A binder at this site on a Sulfolobaceae histidine kinase faces a mixed surface, where nonpolar side chains lie among acidic and basic ones across helix, strand and loop. The chemical problem is to cover that surface closely without crowding it or leaving polar groups buried and unpaired.

Target sequence: MSIKELITKEPITVSYSSSIKDAAKLMRKYNVGSLLVIRDGNAVGIVTERDIIQAISDDIELNESVSRIMSTNLITAESTMDEGDAALLMVNKKIRHLVVTENGKIIGVISLRDIAKILGLETTDTSIW

Starting nanobody sequence: EVQLVESGGGLVQPGGSLTLSCAASGSTQAFLTMAWYRQAPGKKRELVAGIDFEDRTSYMDSVKGRFTISRDNAKNSVYLQMNSLRAEDTAVYYCAASNIAGDPPNGNYDYWGQGTLVTVSS

The two are predicted to dock like this:
């Protein structure tokens, strides 16, 4: 199964200077767990629900920029990559989210949880992780 | 292909009102940020009003209290209600839209309309 099948819509994007609070509002409004962070037209990071929870736990103010909490280690993979290879890549790179590209364009972001769900469906009804 | 089409421009006397509309076509989802710009002859294009994904609005100082920006996400449209028009409001008005939440620096919106002329004169 290709990782393209895990992508149902284009990634929701937010400006580098946008607040953590606005990031949370976007996630809720569009029912997404991650946002692609853009600076000067370029993808520079990913911010996730987990990052926001961590920020709150670290007493970072919600009016601070998403750049304070975003992950900058953007690893890309082509949309045709197999989900097993994507999982291995993410484990080896110690990342929880993978930027998916097609013809040089970002078409989505997938999480390790998304891949684990698909791997569970392919192995048996006893899938875990 | 995304296209933005403005309408509602025209000739109006000082103190009058106009409503500008901008309809988007070719987009499968509502834009996160929309704005109206204007350009008078011999002047730089300037931001008149903006509206973000939370419907928070901003206005240039000279139009505050006279102009109102609004949007209709179901129609993928943005509007500019212009009241108490003055001669200095004469310009070509442009609709702009972006799929990025937050204000684009230097007016680098993803999509622009062709413009609609507003002339305020007696």

All structures and outcomes described here are computed by a model, and none is measured in an experiment. Residues are numbered sequentially along each chain, not by an antibody scheme. Each step makes one substitution in the template, the best design so far, and is judged against it.

## Step 1: p.Ala101Val

With p.Ala101Val in CDR3, the nanobody is predicted to bind worse. Ala101 forms backbone-to-backbone hydrogen bonds with target Thr13 and Ser15 and rests against target Val14 and Leu26. The variant has no reliable pose, possibly because a branched side chain cannot fit where the backbones approach so closely.

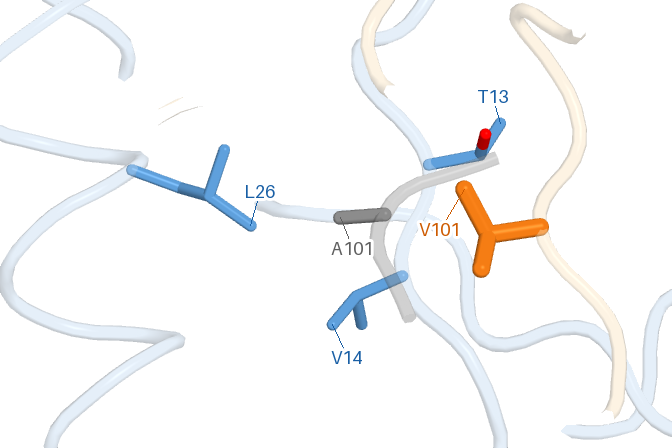
Substitution p.Ala101Val laid onto the template's pose, with the old side chain gray, the new one orange, and target Thr13, Val14 and Leu26 blue. Here and below, any dashes link polar atoms that lie close in one sampled model; the text follows the consensus of the predictions, so the two can differ.

## Step 2: p.Leu32Ser

The CDR1 substitution p.Leu32Ser weakens predicted binding. Leu32 lies against the ring of target Tyr30, whereas the serine variant cannot be placed with confidence. A small hydroxyl side chain probably offers that ring too little nonpolar surface.

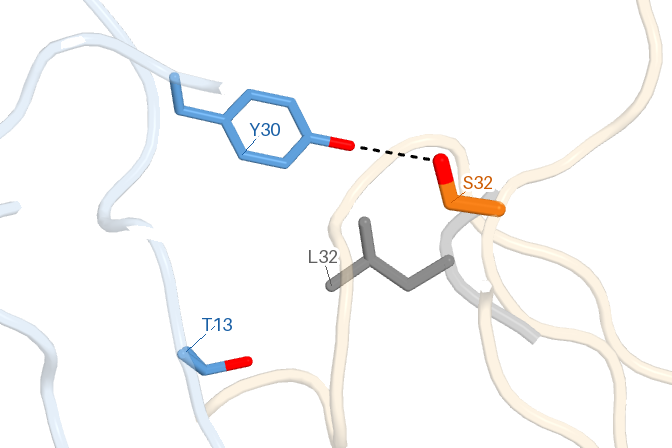
Substitution p.Leu32Ser beside target Thr13 and Tyr30.

## Step 3: p.Phe53Leu

In CDR2, p.Phe53Leu sharply decreases predicted affinity. Phe53 covers Asp22, Lys25 and Leu26 on the target helix and has a backbone hydrogen bond with target Lys29. Leucine gives no dependable pose, which suggests that hydrophobicity alone cannot replace the broad, flat ring.

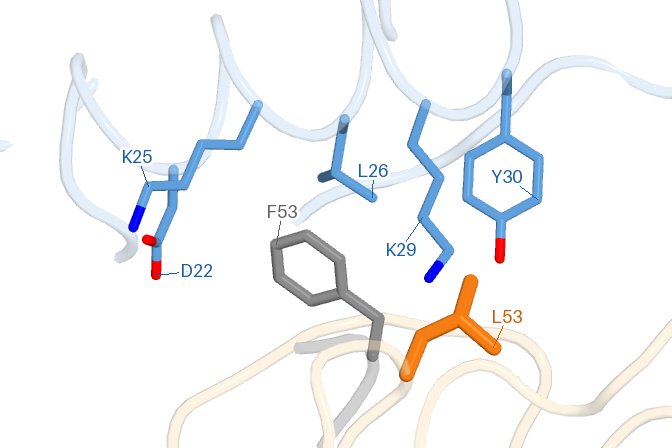
Substitution p.Phe53Leu laid onto the template's pose, with target Asp22, Lys25 and Leu26.

## Step 4: p.Arg56Leu

By the model, p.Arg56Leu in CDR2 makes the nanobody less likely to bind. Arg56 forms a salt bridge with target Asp22, although it also sits near the like charge of target Lys25. The leucine variant's placement is uncertain, and losing the bridge plausibly costs more than removing the repulsion saves.

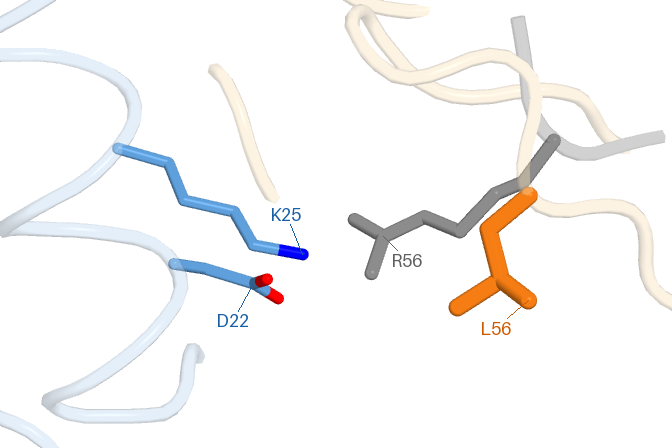
Substitution p.Arg56Leu with target Asp22 and Lys25.

## Step 5: p.Phe53Pro

Introducing p.Phe53Pro is predicted to impair binding severely. The ring that lies across the target helix is gone, and no convincing complex emerges. Proline offers less surface and restricts the backbone, so it may also distort CDR2.

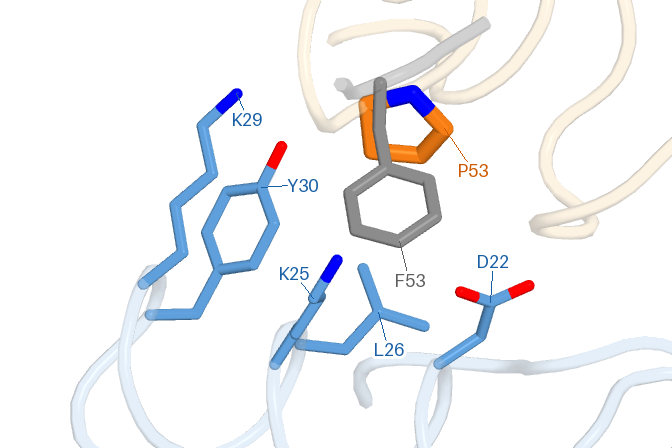
Substitution p.Phe53Pro near target Asp22, Lys25, Leu26 and Lys29.

## Step 6: p.Ala101Asp

Predicted binding with p.Ala101Asp is much weaker. A carboxylate replaces the methyl group that touches target Val14 and Leu26, and the model finds no secure arrangement. Both the added bulk and the cost of stripping water from a charge are likely to count against it.

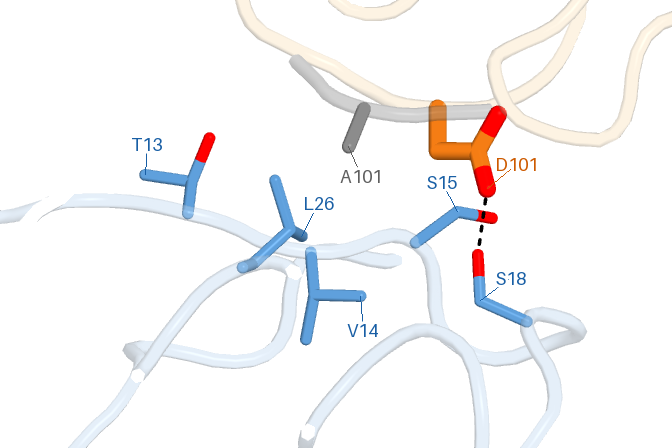
Substitution p.Ala101Asp among target Thr13, Val14, Ser15, Ser18 and Leu26.

## Step 7: p.Ala101Tyr

The p.Ala101Tyr variant is predicted to bind worse. Its pose is unresolved, so no new contacts can be assigned. Tyrosine is presumably too large for the space that alanine fills beside target Val14 and Leu26.

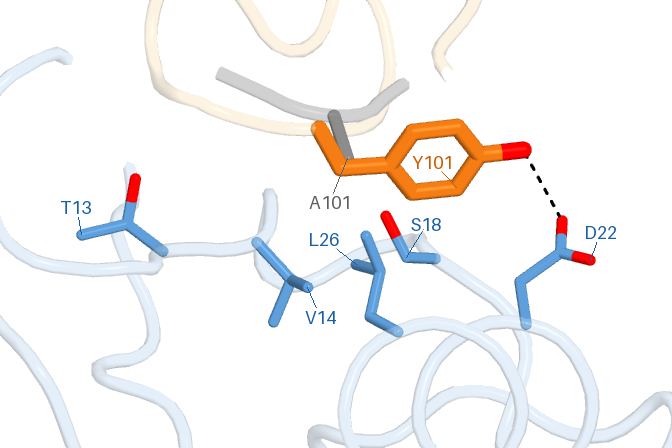
Substitution p.Ala101Tyr with target Val14, Ser18, Asp22 and Leu26.

## Step 8: p.Arg56Ser

After p.Arg56Ser, predicted affinity decreases. Serine is short and neutral, cannot reproduce the salt bridge to target Asp22, and yields no trustworthy pose. Together with the leucine result, this points to a need for charge or reach that polarity alone does not meet.

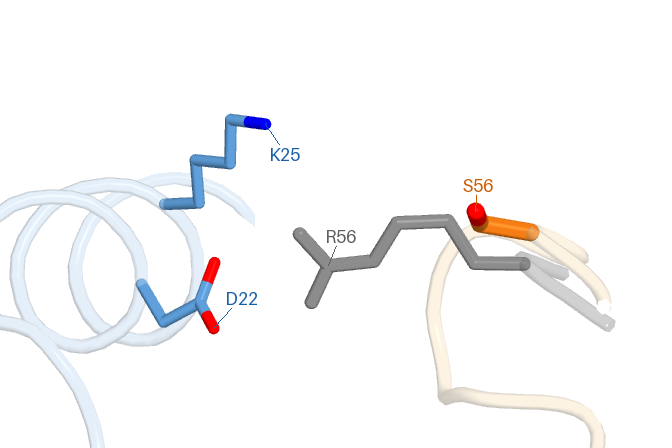
Substitution p.Arg56Ser beside target Asp22 and Lys25.

## Step 9: p.Phe53Val

A nanobody carrying p.Phe53Val is far less likely to bind, by the model. No firm pose is found, and valine is probably too short to span target Asp22, Lys25 and Leu26 as the ring does. The starting design remains the template.

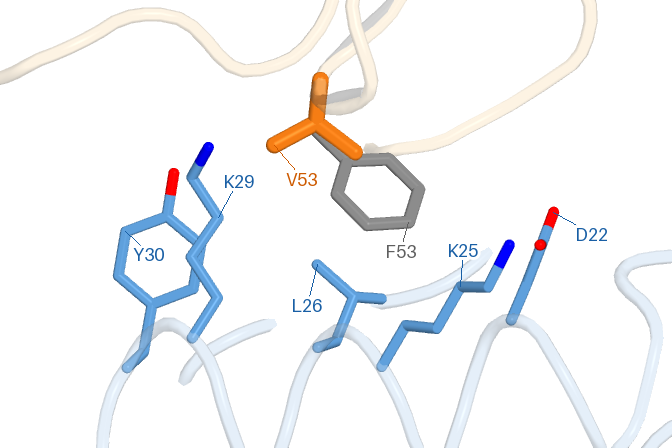
Substitution p.Phe53Val laid onto the template's pose, near target Asp22, Lys25 and Leu26.

## Step 10: p.Ile100Thr

In CDR3, p.Ile100Thr is predicted to improve binding. Ile100 contacts target Val14, Ser15 and Ile38. Threonine keeps these contacts and adds both packing and a hydrogen bond with target Thr13. Both side chains branch at the beta carbon, so threonine appears to preserve the fit while supplying a polar group suited to the target strand. This variant becomes the template.

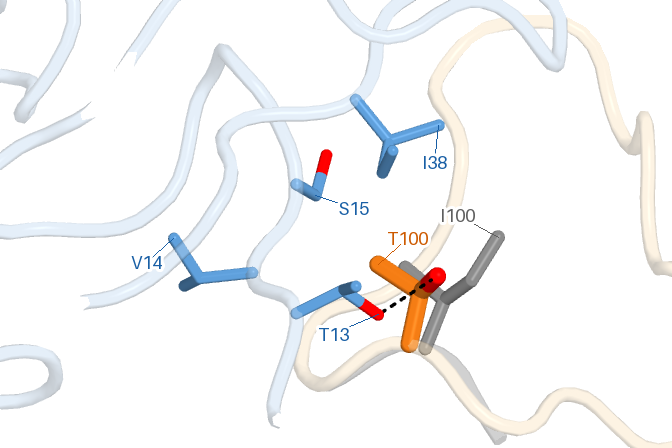
Substitution p.Ile100Thr with target Thr13, Val14, Ser15 and Ile38.

## Step 11: p.Leu32Phe

On the new template, p.Leu32Phe makes predicted binding much weaker. Leucine's contact with target Tyr30 gives way to an ill-defined complex. Although aromatic rings can stack, phenylalanine seems too bulky or rigid for this space.

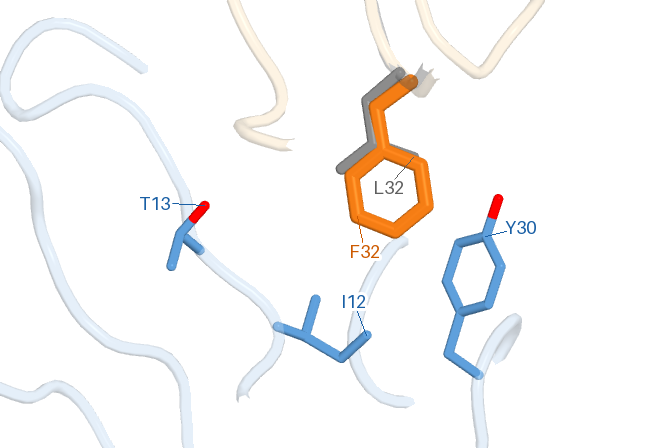
Substitution p.Leu32Phe near target Ile12, Thr13 and Tyr30.

## Step 12: p.Gln29Phe

With p.Gln29Phe in CDR1, predicted affinity decreases steeply. Gln29 only grazes target Glu10, and the variant has no reliable pose. So slight a contact does not explain so large a loss, though a bulky nonpolar ring may be poorly suited to this charged target loop.

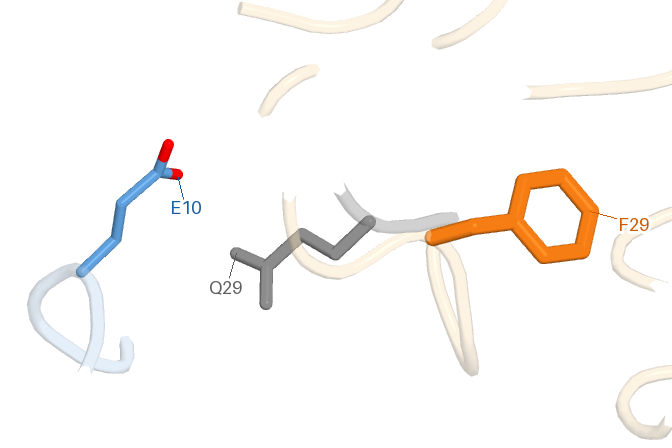
Substitution p.Gln29Phe beside target Glu10.

## Step 13: p.Phe53Met

The p.Phe53Met variant is predicted to bind far worse. Methionine is long and nonpolar, yet the model cannot settle the nanobody on the target. As with leucine, proline and valine, the likely deficit is the flat aromatic face that covers target Asp22, Lys25 and Leu26.

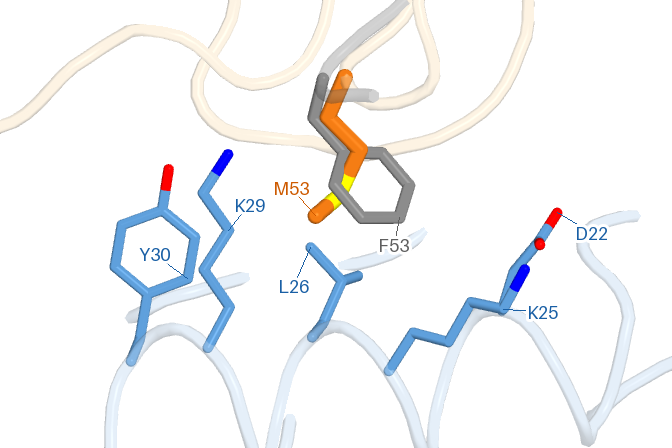
Substitution p.Phe53Met with target Asp22, Lys25, Leu26 and Lys29.

## Step 14: p.Leu32Asp

Making p.Leu32Asp is predicted to impair binding. Asp32 still touches target Tyr30, adds a hydrogen bond to it and forms a salt bridge with target Lys29, while binder Asn106 gains a hydrogen bond to target Asp40. However, binder Phe53 loses its backbone hydrogen bond with Lys29, and binder Ala101 loses contact with target Val14. These losses and the cost of desolvating a carboxylate may outweigh the new polar bonds. The template keeps Leu32.

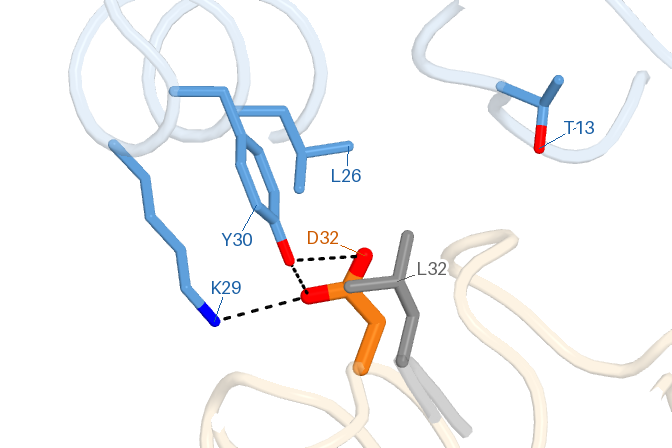
Substitution p.Leu32Asp among target Thr13, Leu26, Lys29 and Tyr30.

## Step 15: p.Ala101Glu

With p.Ala101Glu, the model rates the nanobody far less likely to bind. Alanine's close fit against the target strand is replaced by no credible pose. Every larger residue tried here fares worse, the acidic ones most of all, consistent with a tight, nonpolar space at target Val14 and Leu26.

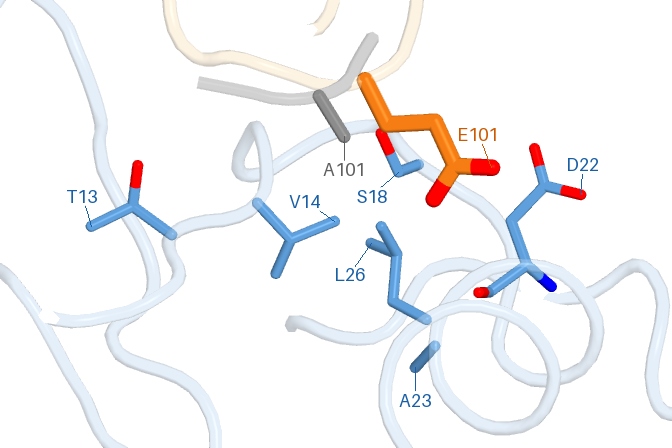
Substitution p.Ala101Glu laid onto the template's pose, with target Val14, Ser18, Asp22 and Leu26.

## Step 16: p.Leu32Val

With p.Leu32Val, predicted binding is much stronger. Where leucine meets only target Tyr30, valine contacts Ile12, Leu26 and Tyr30. Binder Gln29 now lies against target Lys9 and Ile12 and hydrogen-bonds to the backbone of target Glu10. Backbone hydrogen bonds from binder Phe53 to target Lys29 and from binder Asn99 to target Thr13 are lost.

A shorter side chain that remains nonpolar may let CDR1 settle closer, a combination that serine, aspartate and phenylalanine do not offer. Val32 joins Thr100 in the template.

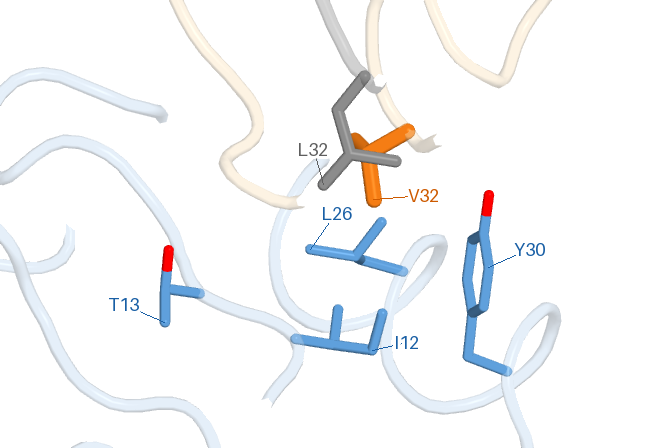
Substitution p.Leu32Val with target Ile12, Thr13, Leu26 and Tyr30.

## Step 17: p.Gly107Ile

The CDR3 substitution p.Gly107Ile increases predicted affinity. Gly107 has no persistent target contact, and isoleucine only brushes target Ser15. Binder Phe53 regains its backbone hydrogen bond with target Lys29, and binder Arg56 is no longer close to target Lys25. Packing is lost between binder Glu54 and Lys25, and between binder Thr100 and target Thr13.

The direct contact is too slight to explain the gain, which may instead come from stiffening the loop by replacing glycine. The substitution is retained.

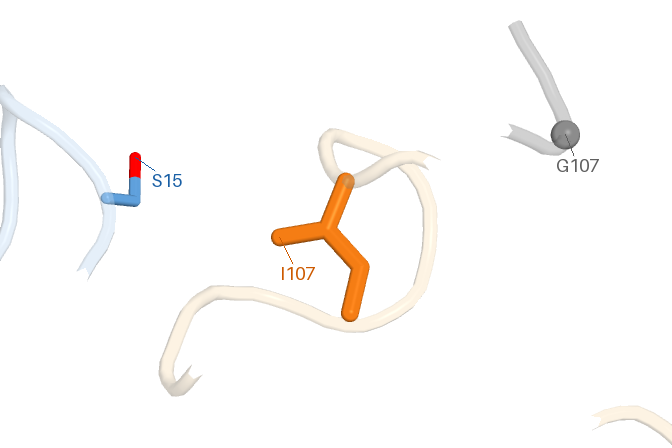
Substitution p.Gly107Ile near target Ser15, with the previous binder laid onto the new pose.

## The resulting design and the target's preferences

The best design overall is p.Leu32Val/p.Ile100Thr/p.Gly107Ile. It is predicted to bind far better than the starting nanobody, and its interface is modelled with confidence.

Final sequence: EVQLVESGGGLVQPGGSLTLSCAASGSTQAFVTMAWYRQAPGKKRELVAGIDFEDRTSYMDSVKGRFTISRDNAKNSVYLQMNSLRAEDTAVYYCAASNTAGDPPNINYDYWGQGTLVTVSS

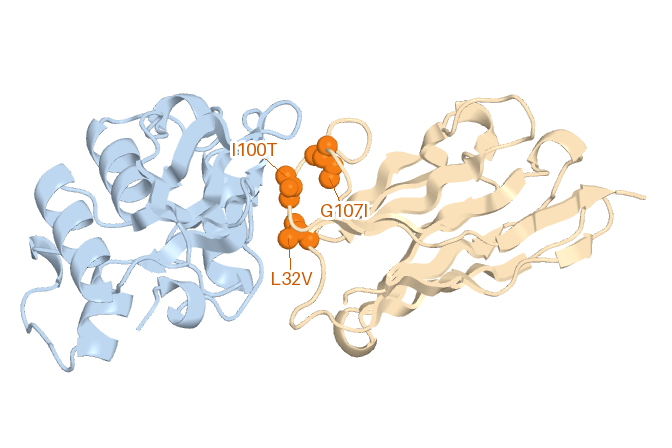
The whole final complex, with the target pale blue, the binder pale orange and side chains that differ from the start as orange spheres.

Along the target strand, the predictions favor backbone pairing supported by compact side chains. In the final complex, binder Asn99 pairs with the backbone of target Thr13, and binder Ala101 with that of Thr13 and Ser15. Position 101 does best as alanine, and position 100 as threonine, which combines a hydrogen bond to target Thr13 with packing against Val14 and Ile38. Isoleucine is preferred to glycine at position 107, probably for an indirect reason.

On the target helix, the predictions favor the aromatic ring of binder Phe53 and the salt bridge from binder Arg56 to Asp22. Binder position 32 calls for a compact nonpolar residue against target Ile12, Leu26 and Tyr30, with polar Gln29 meeting the nearby target loop. Binder Glu54 also forms a salt bridge with target Lys25, and binder Tyr111 a hydrogen bond with target Glu10, though no step tests either.

The model disfavors added bulk or negative charge at binder position 101, nonaromatic replacements at 53, neutral ones at 56, phenylalanine at 29 or 32, and small polar or acidic residues at 32, even where they add a salt bridge.